Antibody Fv replacements and their predicted effects on binding a secreted protein

The target was a secreted protein, or possibly one domain of it: MTEDGVPGVGVAVHDSGSGRVGLVASHRSPHVLLRPLDGGREWEADPGHLRPLSRAEFLSAQLAEVNARSRHPRPC

The starting binder was an antibody Fv: VH: EVQLVESGGGLVQPGGSLRLSCAASGFTFSSYDMSWVRQAPGKGLEWVANIDSSGSHIYYLDSLKGRFTISRDNAKNSLYLQMNSLRAEDTAVYYCAREEPHISFVFDPWGQGTLVTVSS VL: DIQMTQSPSSLSASVGDRVTITCRASQGILSFLAWYQQKPGKAPKLLLYAASNLQSGVPSRFSGSGSGTDFTLTISSLQPEDFATYYCQQSYSATITFGQGTKVEIK

Predicted structure:
């Protein structure tokens, strides 16, 4: 967490604005760039909508992503 | 001041049991996830188990499942580790650790540890 | 399980030196990497989390970088209080693992 309460780069967060989980990719005031756990496209988020994930939330999100890949592998 | 104080370590024979306690003060214990981490003498750190703030989610090092049980009593600000069927390789200093409030499984602070020695 | 390998296992350095310690994960862990400092007879102390974020109260001479599998802890100008053992730790998987440690000694 930075001094202004914005989660630091690399921290896993829930974005209430989009309903998505992601990693903080960079701080681009007044927004934060987030990256999906699966490595897809980044999106802009309002820092006021971000909260760091609990361990249980992170593991659940990670497991859901792994299971989705097992059923629907990405094309080459 | 945030403090974590472990107790309950000592000398125990193989096959024996021991219950470790960790007394927490200086923070709202019921709001934090907690872990046990151990360190064999002269060796590195090994994570043992984690329990979330409500006690609803528990994770163990796979090799310790079935022998070790983590629990907490939020009314007493206390974390516990029940260790059964102890073996010589369980000899270590056992640390109680609080998870960083904004990052799970990243630990700050740690207690000073309690020594468990498993020896004939 | 994800194996964490630190390099070097030990090093000798003088006050004022730039010190670099590396940590390699056996598989990708994104940025879920922390660094700890431990002095003899003491509990570990958190230095950095999420690869590059400095924990509150930690001097700015400590910095971290990396993502994926390769990570670096740098001490820009070694101080007498920095002689200790340093551990990396991944928090990507449900099973937490630490590196074997890097001992930093006075030359």
């Amino acid at each position: 967490m930075t001094e202004d309460g914005v989660p630091g780069v690399g921290v896993a967060v829930h974005d209430s604005g989009s309903g998505r989980v992601g990693l903080v990719a960079s701080h681009r005031s007044p927004h934060v760039l987030l990256r999906p756990l699966d490595g897809g496209r980044e999106w802009e988020a309002d820092p006021g909508h971000l909260r760091p994930l609990s361990r249980a939330e992170f593991l659940s999100a990670q497991l859901a992503e792994v299971n989705a890949r097992s059923r629907h592998p990405r094309p080459c | 001041e945030v403090q974590l104080v472990e107790s309950g370590g000592g000398l125990v024979q193989p096959g024996g049991s021991l219950r470790l306690s960790c007394a927490a003060s200086g923070f709202t214990f019921s709001s934090y996830d907690m872990s046990w981490v151990r360190q064999a003498p002269g060796k590195g750190l090994e994570w043992v188990a984690n329990i979330d703030s409500s006690g609803s989610h528990i994770y163990y090092l796979d090799s310790l499942k079935g022998r070790f049980t983590i629990s907490r009593d939020n009314a007493k600000n206390s974390l516990y580790l029940q260790m059964n069927s102890l073996r010589a390789e369980d000899t270590a200093v056992y640390y109680c650790a609080r998870e960083e409030p904004h990052i799970s499984f990243v630990f700050d602070p740690w207690g000073q540890g309690t020594l468990v020695t498993v020896s004939s | 399980d994800i194996q964490m390998t630190q390099s070097p296992s030990s090093l000798s350095a003088s006050v004022g030196d730039r010190v670099t310690i590396t940590c390699r994960a056996s598989q990708g862990i994104l940025s879920f990497l922390a660094w700890y400092q431990q002095k003899p007879g003491k509990a570990p102390k958190l230095l950095l989390y999420a690869a590059s974020n400095l924990q509150s109260g930690v001097p700015s001479r400590f910095s971290g970088s990396g993502s994926g599998t390769d990570f670096t802890l740098t001490i820009s100008s070694l101080q007498p209080e920095d002689f200790a053992t340093y551990y990396c730790q991944q928090s990507y998987s449900a099973t937490i693992t630490f590196g074997q440690g890097t001992k930093v000694e006075i030359k």

Binder residues are labelled HC (heavy chain) or LC (light chain) and numbered sequentially along each chain, not by an antibody scheme. Residues without a chain label belong to the target. However plausible, the structures and binding effects described here were all computed, not measured.

The site included a helical stretch of the target bearing Arg55, Phe58, Leu59 and Gln62, along with nearby strands and loops. In the starting model, HC Ser104 and HC Phe105 lay against Arg55, which also formed hydrogen bonds with the CDR-L3 backbone. LC Phe32 and LC Tyr92 met Phe58, and HC Tyr59 covered Leu59. Away from the helix, HC His102 rested on Met1 and Pro52, while CDR-L1 and CDR-L2 reached Gly8 through Gly10, Ala12 and Leu23. This design served as the first lead.

The first mutant had asparagine in place of LC Ser31 and isoleucine in place of LC Tyr92. It was predicted to bind far less avidly than the starting design and was dropped. In CDR-L1, the serine had hydrogen-bonded to the Gly10 backbone, while the CDR-L3 tyrosine had lain against Phe58 and Gln62. The mutant could not be placed reliably on the target. Losing the broad aromatic ring was a plausible cause, but the two replacements could not be judged separately.

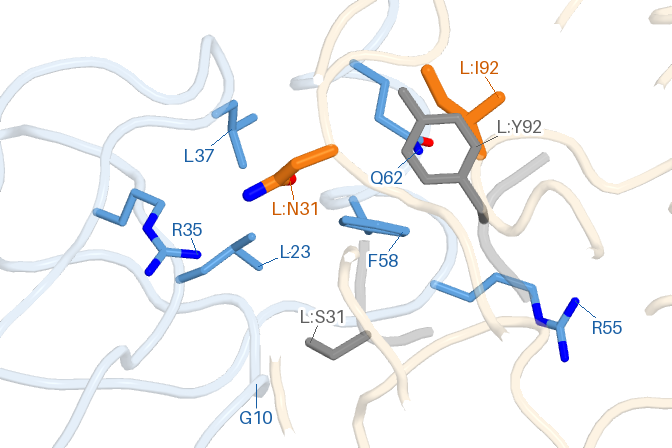
Isoleucine in place of LC Tyr92 and asparagine in place of LC Ser31, with old side chains gray, new ones orange, and target residues, including Gly10, Phe58 and Gln62, blue. Here and below, any dashes link polar atoms that lie close in one sampled model; a bond that most other predictions lack is treated as absent in the text.

The predicted outcome of proline in place of HC Ser53 and aspartate in place of HC Glu99 was a gain in binding, and this mutant became the current lead. Position 53 in CDR-H2 had no lasting target contact before or after. In CDR-H3, the glutamate had also lacked one, but aspartate formed a salt bridge with Arg55. Being one methylene shorter, it may have held the same charge in a better position. HC Phe105 also gained contact with Ser54 and Phe58, while HC Ser104 lost its packing against Arg55 and LC Asn53 left Gly8. The salt bridge was an attractive explanation, although the proline could have contributed.

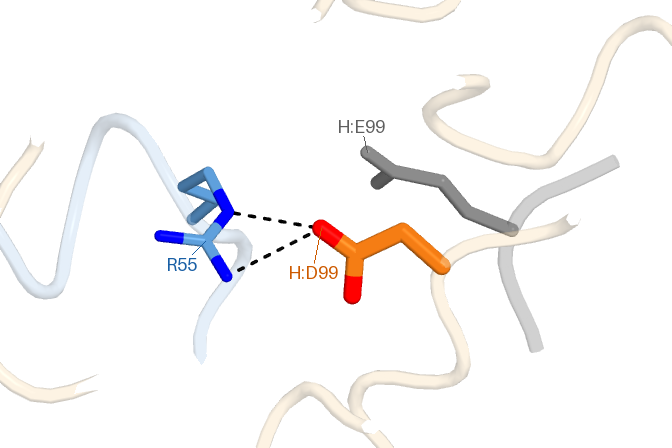
Aspartate in place of HC Glu99, with target Arg55.

Within the binder, arginine in place of LC Ser91 sharply decreased the predicted affinity, so the serine stayed. This small CDR-L3 residue had only grazed Arg55 and Phe58, and with arginine no dependable bound arrangement emerged. A long, positive side chain probably both crowded and repelled the target's Arg55.

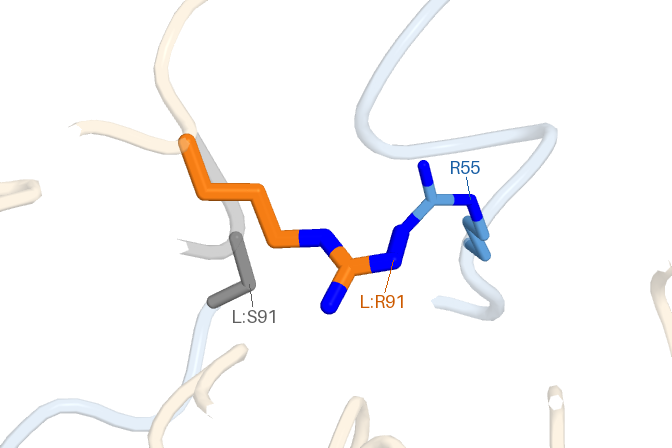
Arginine in place of LC Ser91, with target Arg55.

With aspartate in place of HC His57 and methionine in place of HC Phe105, the binder ranked far below the current lead in predicted binding. The histidine, in CDR-H2, had touched Ala56, and the phenylalanine had spanned Ser54, Arg55 and Phe58. The mutant's position on the target was uncertain. Flexible methionine may have been a poor substitute for a flat ring, though the new charge in CDR-H2 could also have hurt.

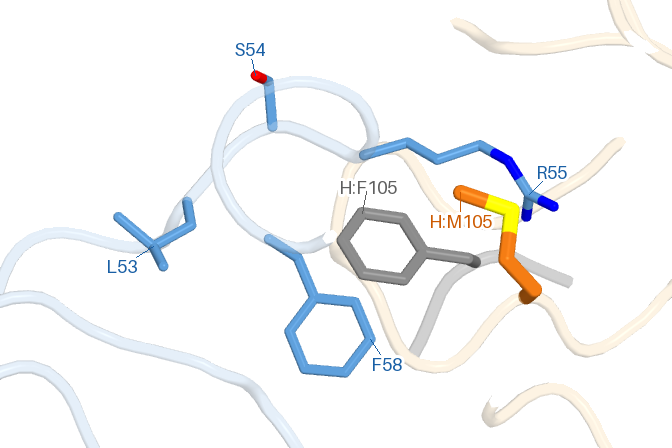
Methionine in place of HC Phe105, with target Leu53, Ser54, Arg55 and Phe58.

For the mutant with isoleucine in place of HC Asp33 and leucine in place of HC Phe105, the computed strength of binding shrank greatly, and neither was kept. The CDR-H1 aspartate had sat at the edge of Arg55, so the pair removed both an acid and an aromatic ring from around that arginine. Either loss might have mattered, and there was no trustworthy model of the complex to distinguish them.

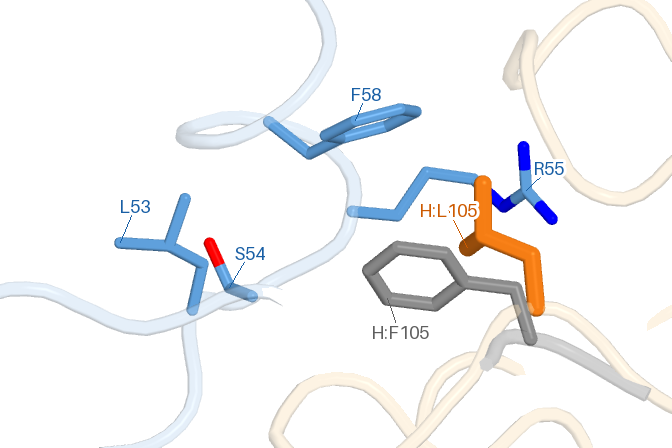
Leucine in place of HC Phe105, overlaid on the earlier design's pose, with target Leu53, Ser54, Arg55 and Phe58.

The mutant with leucine in place of HC Ile103 was predicted to bind more avidly than the current lead, and it took over that role. Both versions of this CDR-H3 residue merely brushed Met1, so the contacts did not explain the gain. Moving the side chain's branch point away from the backbone may have eased the loop's conformation.

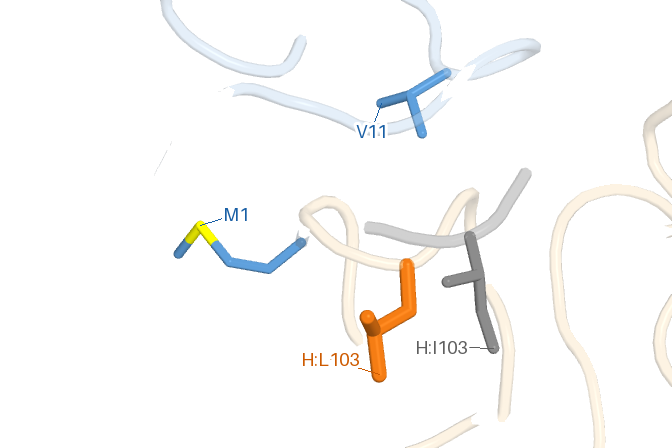
Leucine in place of HC Ile103, with target Met1 and Val11.

The expected outcome of serine in place of both HC Glu100 and LC Ala94 was no real change in binding, and the current lead was retained. HC position 100 made no consistent target contact in either form, and the new LC serine rested on Leu59 as alanine had. HC Ser104 gained a hydrogen bond to the Gly10 backbone without evident net benefit.

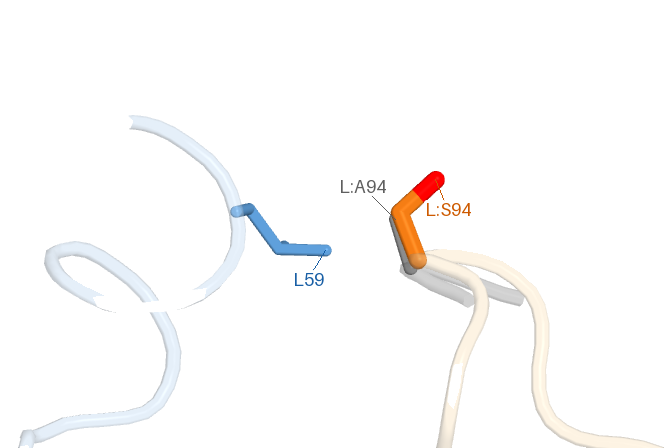
Serine in place of LC Ala94, with target Leu59.

Serine in place of HC Gly55 did not appreciably alter the binder's predicted affinity and was not carried forward. Neither residue engaged the target steadily from this part of CDR-H2. The bond between HC Ser104 and Gly10 appeared again, a reminder that an extra hydrogen bond need not improve a design.

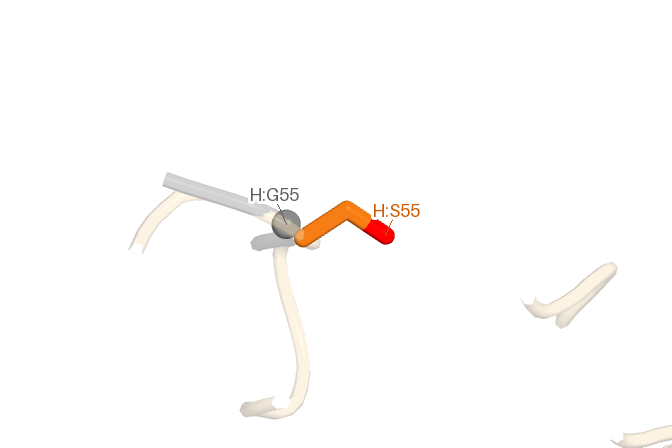
Serine in place of HC Gly55, with no target residue near enough to be drawn.

With isoleucine in place of LC Ser91, the binder was predicted to rank below the current lead. Where serine had made only glancing contact with Arg55 and Phe58, isoleucine formed a hydrogen bond to Arg55 through its backbone. Such a bond does not require a large side chain, and the added hydrophobic bulk probably fitted poorly beside the charged group.

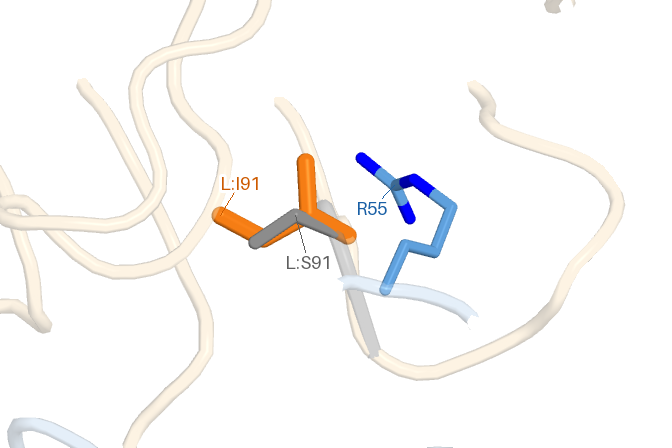
Isoleucine in place of LC Ser91, with target Arg55.

For the mutant with aspartate in place of HC Phe105, the modelled strength of binding fell steeply. In the current lead, the ring lay across Leu53, Ser54, Arg55 and Phe58. Aspartate traded all that packing for a salt bridge with Arg55. As a lone replacement, it tied the loss to this position and suggested that covering this surface was worth more than another charge pair.

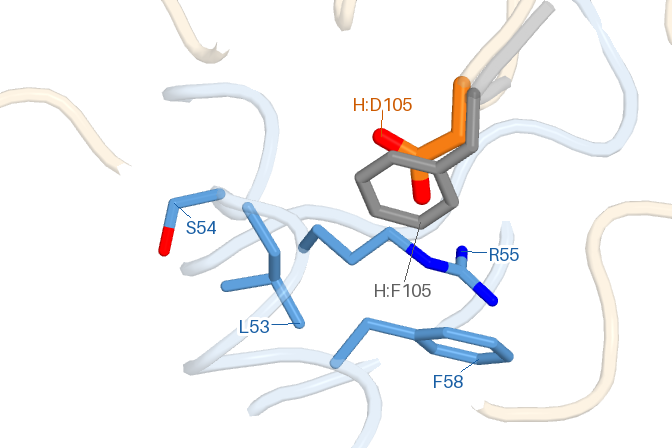
Aspartate in place of HC Phe105, with target Leu53, Ser54, Arg55 and Phe58.

The mutant with phenylalanine in place of HC His102 was expected to bind about as well as the current lead, which stayed unchanged. Both rings lay against Met1 and Pro52. This CDR-H3 position apparently offered a flat surface to two nonpolar partners, with little need for histidine's ring nitrogens.

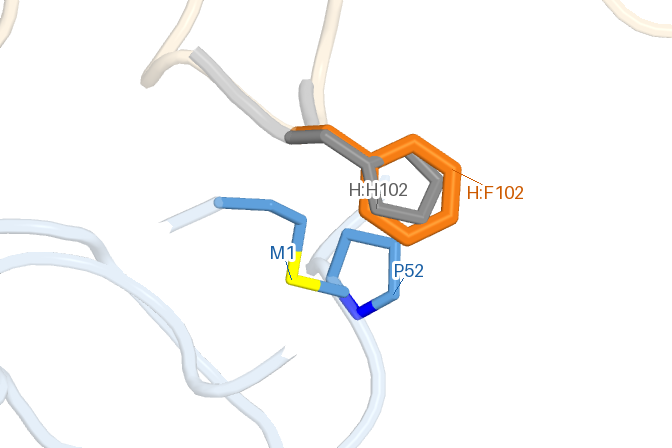
Phenylalanine in place of HC His102, with target Met1 and Pro52.

The predicted outcome of tryptophan in place of HC His57 and proline in place of LC Tyr92 was a large loss of binding. Tryptophan preserved the contact with Ala56, and HC Ser104 again bonded to Gly10. Proline still touched Phe58 but lost both the packing against Gln62 and the backbone hydrogen bond to it. Because proline lacks an amide hydrogen and restricts loop shape, it was the likelier culprit, though it was not tested alone.

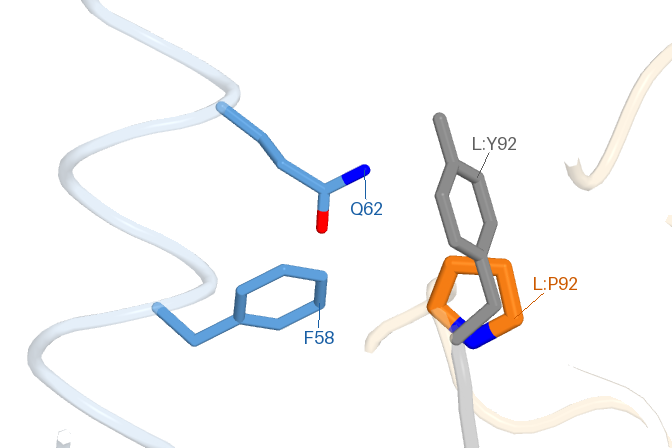
Proline in place of LC Tyr92, with target Phe58 and Gln62.

Within the binder, glutamate in place of HC Asn50 left the computed affinity about the same and was not adopted. The CDR-H2 asparagine had scarcely reached Arg55, whereas glutamate lay against it and formed a salt bridge. With HC Asp99 already paired to that arginine, a further acid may have repaid only the cost of removing it from water.

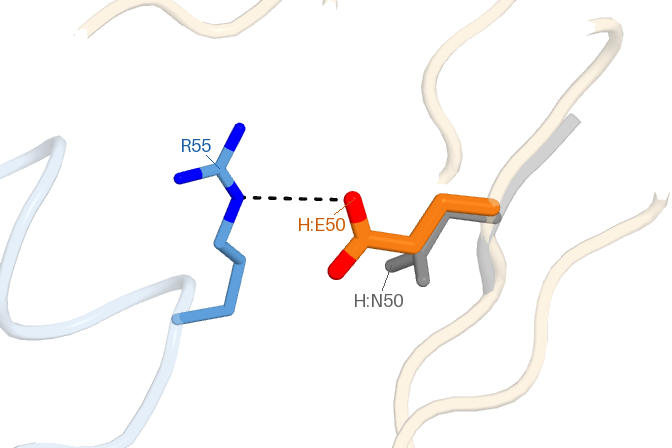
Glutamate in place of HC Asn50, with target Arg55.

With tyrosine in place of LC Ala94, the binder fell below the current lead in predicted binding. Tyrosine kept the contact with Leu59 and added a hydrogen bond from its backbone to Arg55, so the contacts did not account for the loss. Since serine had been tolerated here, this part of CDR-L3 may have suited only small side chains.

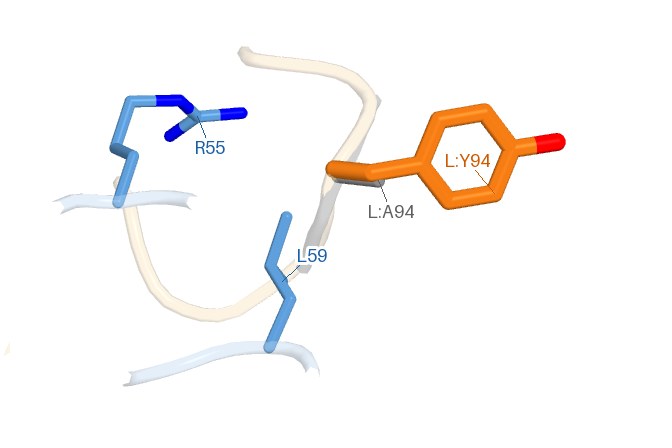
Tyrosine in place of LC Ala94, with target Arg55 and Leu59.

For the mutant with alanine in place of HC Val106 and valine in place of LC Phe32, the predicted strength of binding grew, and it became the current lead. Position 106 in CDR-H3 had no persistent target contact either way. In CDR-L1, phenylalanine had touched Ala12, Leu23 and Phe58, while valine kept only Phe58. Lost contacts offered no obvious reason for a gain. The smaller side chains may have let the loops settle more comfortably, but neither could be credited alone.

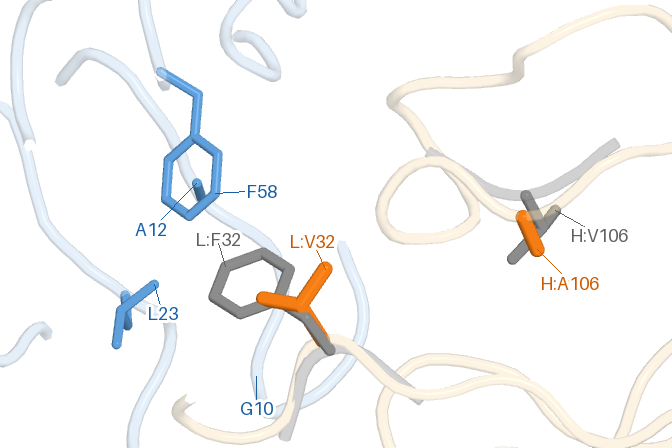
Valine in place of LC Phe32 and alanine in place of HC Val106, with target Gly10, Ala12, Leu23 and Phe58.

The mutant with asparagine in place of HC His57 and glutamate in place of HC Phe105 was predicted to bind less avidly than the current lead. Asparagine gave up Ala56. Glutamate lay against Arg55 and hydrogen-bonded to its backbone, but lost the ring's contacts with Leu53, Ser54 and Phe58. The HC Asp99 salt bridge also disappeared. New packing of HC Pro101 against Pro52 and Ser54, and a bond from the LC Ala94 backbone to Arg55, apparently did not compensate.

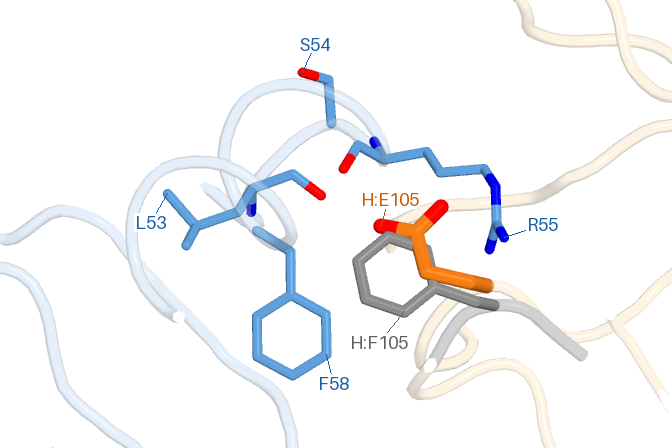
Glutamate in place of HC Phe105, with target Leu53, Ser54, Arg55 and Phe58.

The computed outcome of alanine in place of HC Pro101 and histidine in place of LC Asn53 was a loss of binding. The CDR-H3 proline had skimmed Val11, Pro52, Leu53 and Ser54, of which alanine grazed only Val11 and Leu53. In CDR-L2, histidine touched Val9 but lacked asparagine's hydrogen bond to its backbone. HC Ser104 bonded to Gly10, yet HC His102 and LC Tyr49 lost their hydrogen bonds to the Met1 backbone, and HC Phe105 left Leu53. Either replacement could have unsettled this side of the interface.

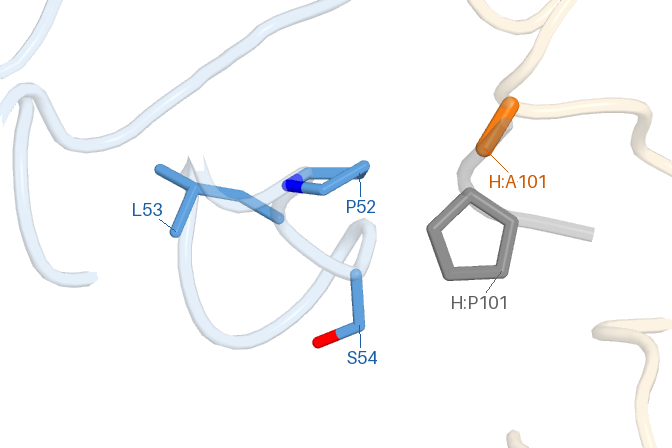
Alanine in place of HC Pro101, with target Pro52, Leu53 and Ser54.

Together, threonine in place of LC Ser91 and leucine in place of LC Ile96 did not noticeably alter the predicted affinity, and the current lead stood. Threonine preserved the backbone hydrogen bond to Arg55, leucine lay against Arg55 as isoleucine had, and the HC Phe105 backbone gained a bond to the same residue. These conservative CDR-L3 replacements seemed to leave the arginine's surroundings largely intact.

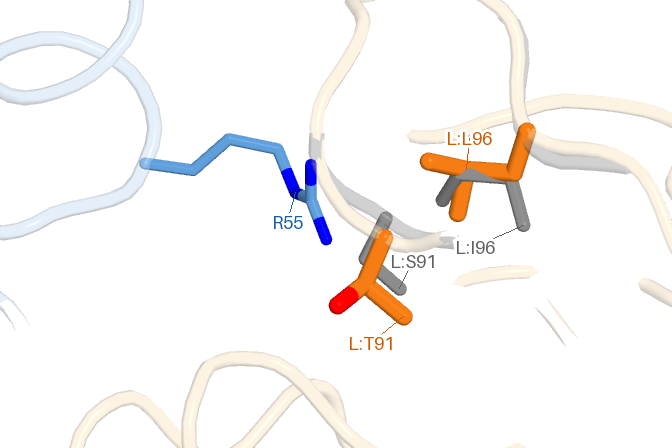
Threonine in place of LC Ser91 and leucine in place of LC Ile96, with target Arg55.

The best design overall therefore carried HC Pro53, HC Asp99, HC Leu103, HC Ala106 and LC Val32. It was predicted to bind far better than the starting Fv, and its interface was modelled with confidence.

Its sequence was: VH: EVQLVESGGGLVQPGGSLRLSCAASGFTFSSYDMSWVRQAPGKGLEWVANIDPSGSHIYYLDSLKGRFTISRDNAKNSLYLQMNSLRAEDTAVYYCARDEPHLSFAFDPWGQGTLVTVSS VL: DIQMTQSPSSLSASVGDRVTITCRASQGILSVLAWYQQKPGKAPKLLLYAASNLQSGVPSRFSGSGSGTDFTLTISSLQPEDFATYYCQQSYSATITFGQGTKVEIK

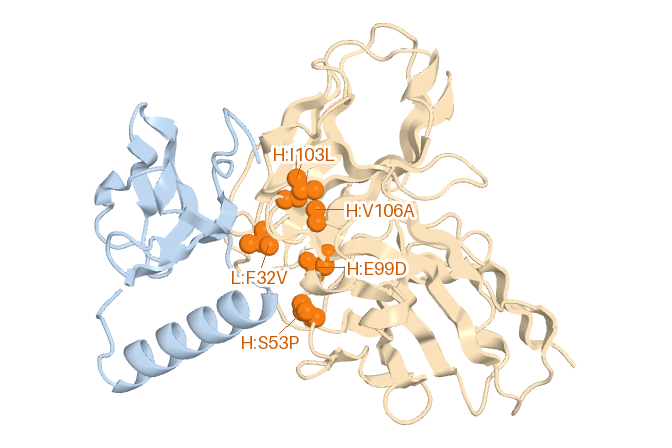
The whole final complex, with the target pale blue, the binder pale orange, and side chains that differ from the start as orange spheres.

Against this target, the predictions favored a binder that enclosed Arg55 and covered the neighboring Phe58 and Leu59. The preferred arrangement had a short acid at HC position 99 paired with the arginine, HC Asp33 and LC Ile96 alongside it, and hydrogen bonds from the CDR-L3 backbone. Phenylalanine was favored at HC position 105 and tyrosine at LC position 92, since every mutant lacking either ring fared worse, although most carried a second replacement. At the other side of the site, either histidine or phenylalanine at HC position 102 served against Met1 and Pro52, while LC Tyr49 and LC Asn53 supplied hydrogen bonds to the target's backbone.

The predictions also favored small side chains at LC positions 91 and 94, leucine at HC position 103, and the smaller pair of HC Ala106 and LC Val32. They argued against bulk or positive charge at LC position 91, against trading the HC Phe105 ring for an acid, and against the joint replacement of HC Pro101 and LC Asn53. Once Arg55 had its partner, further salt bridges and hydrogen bonds brought no predicted gain, and the improvements came from changes in side-chain size and shape.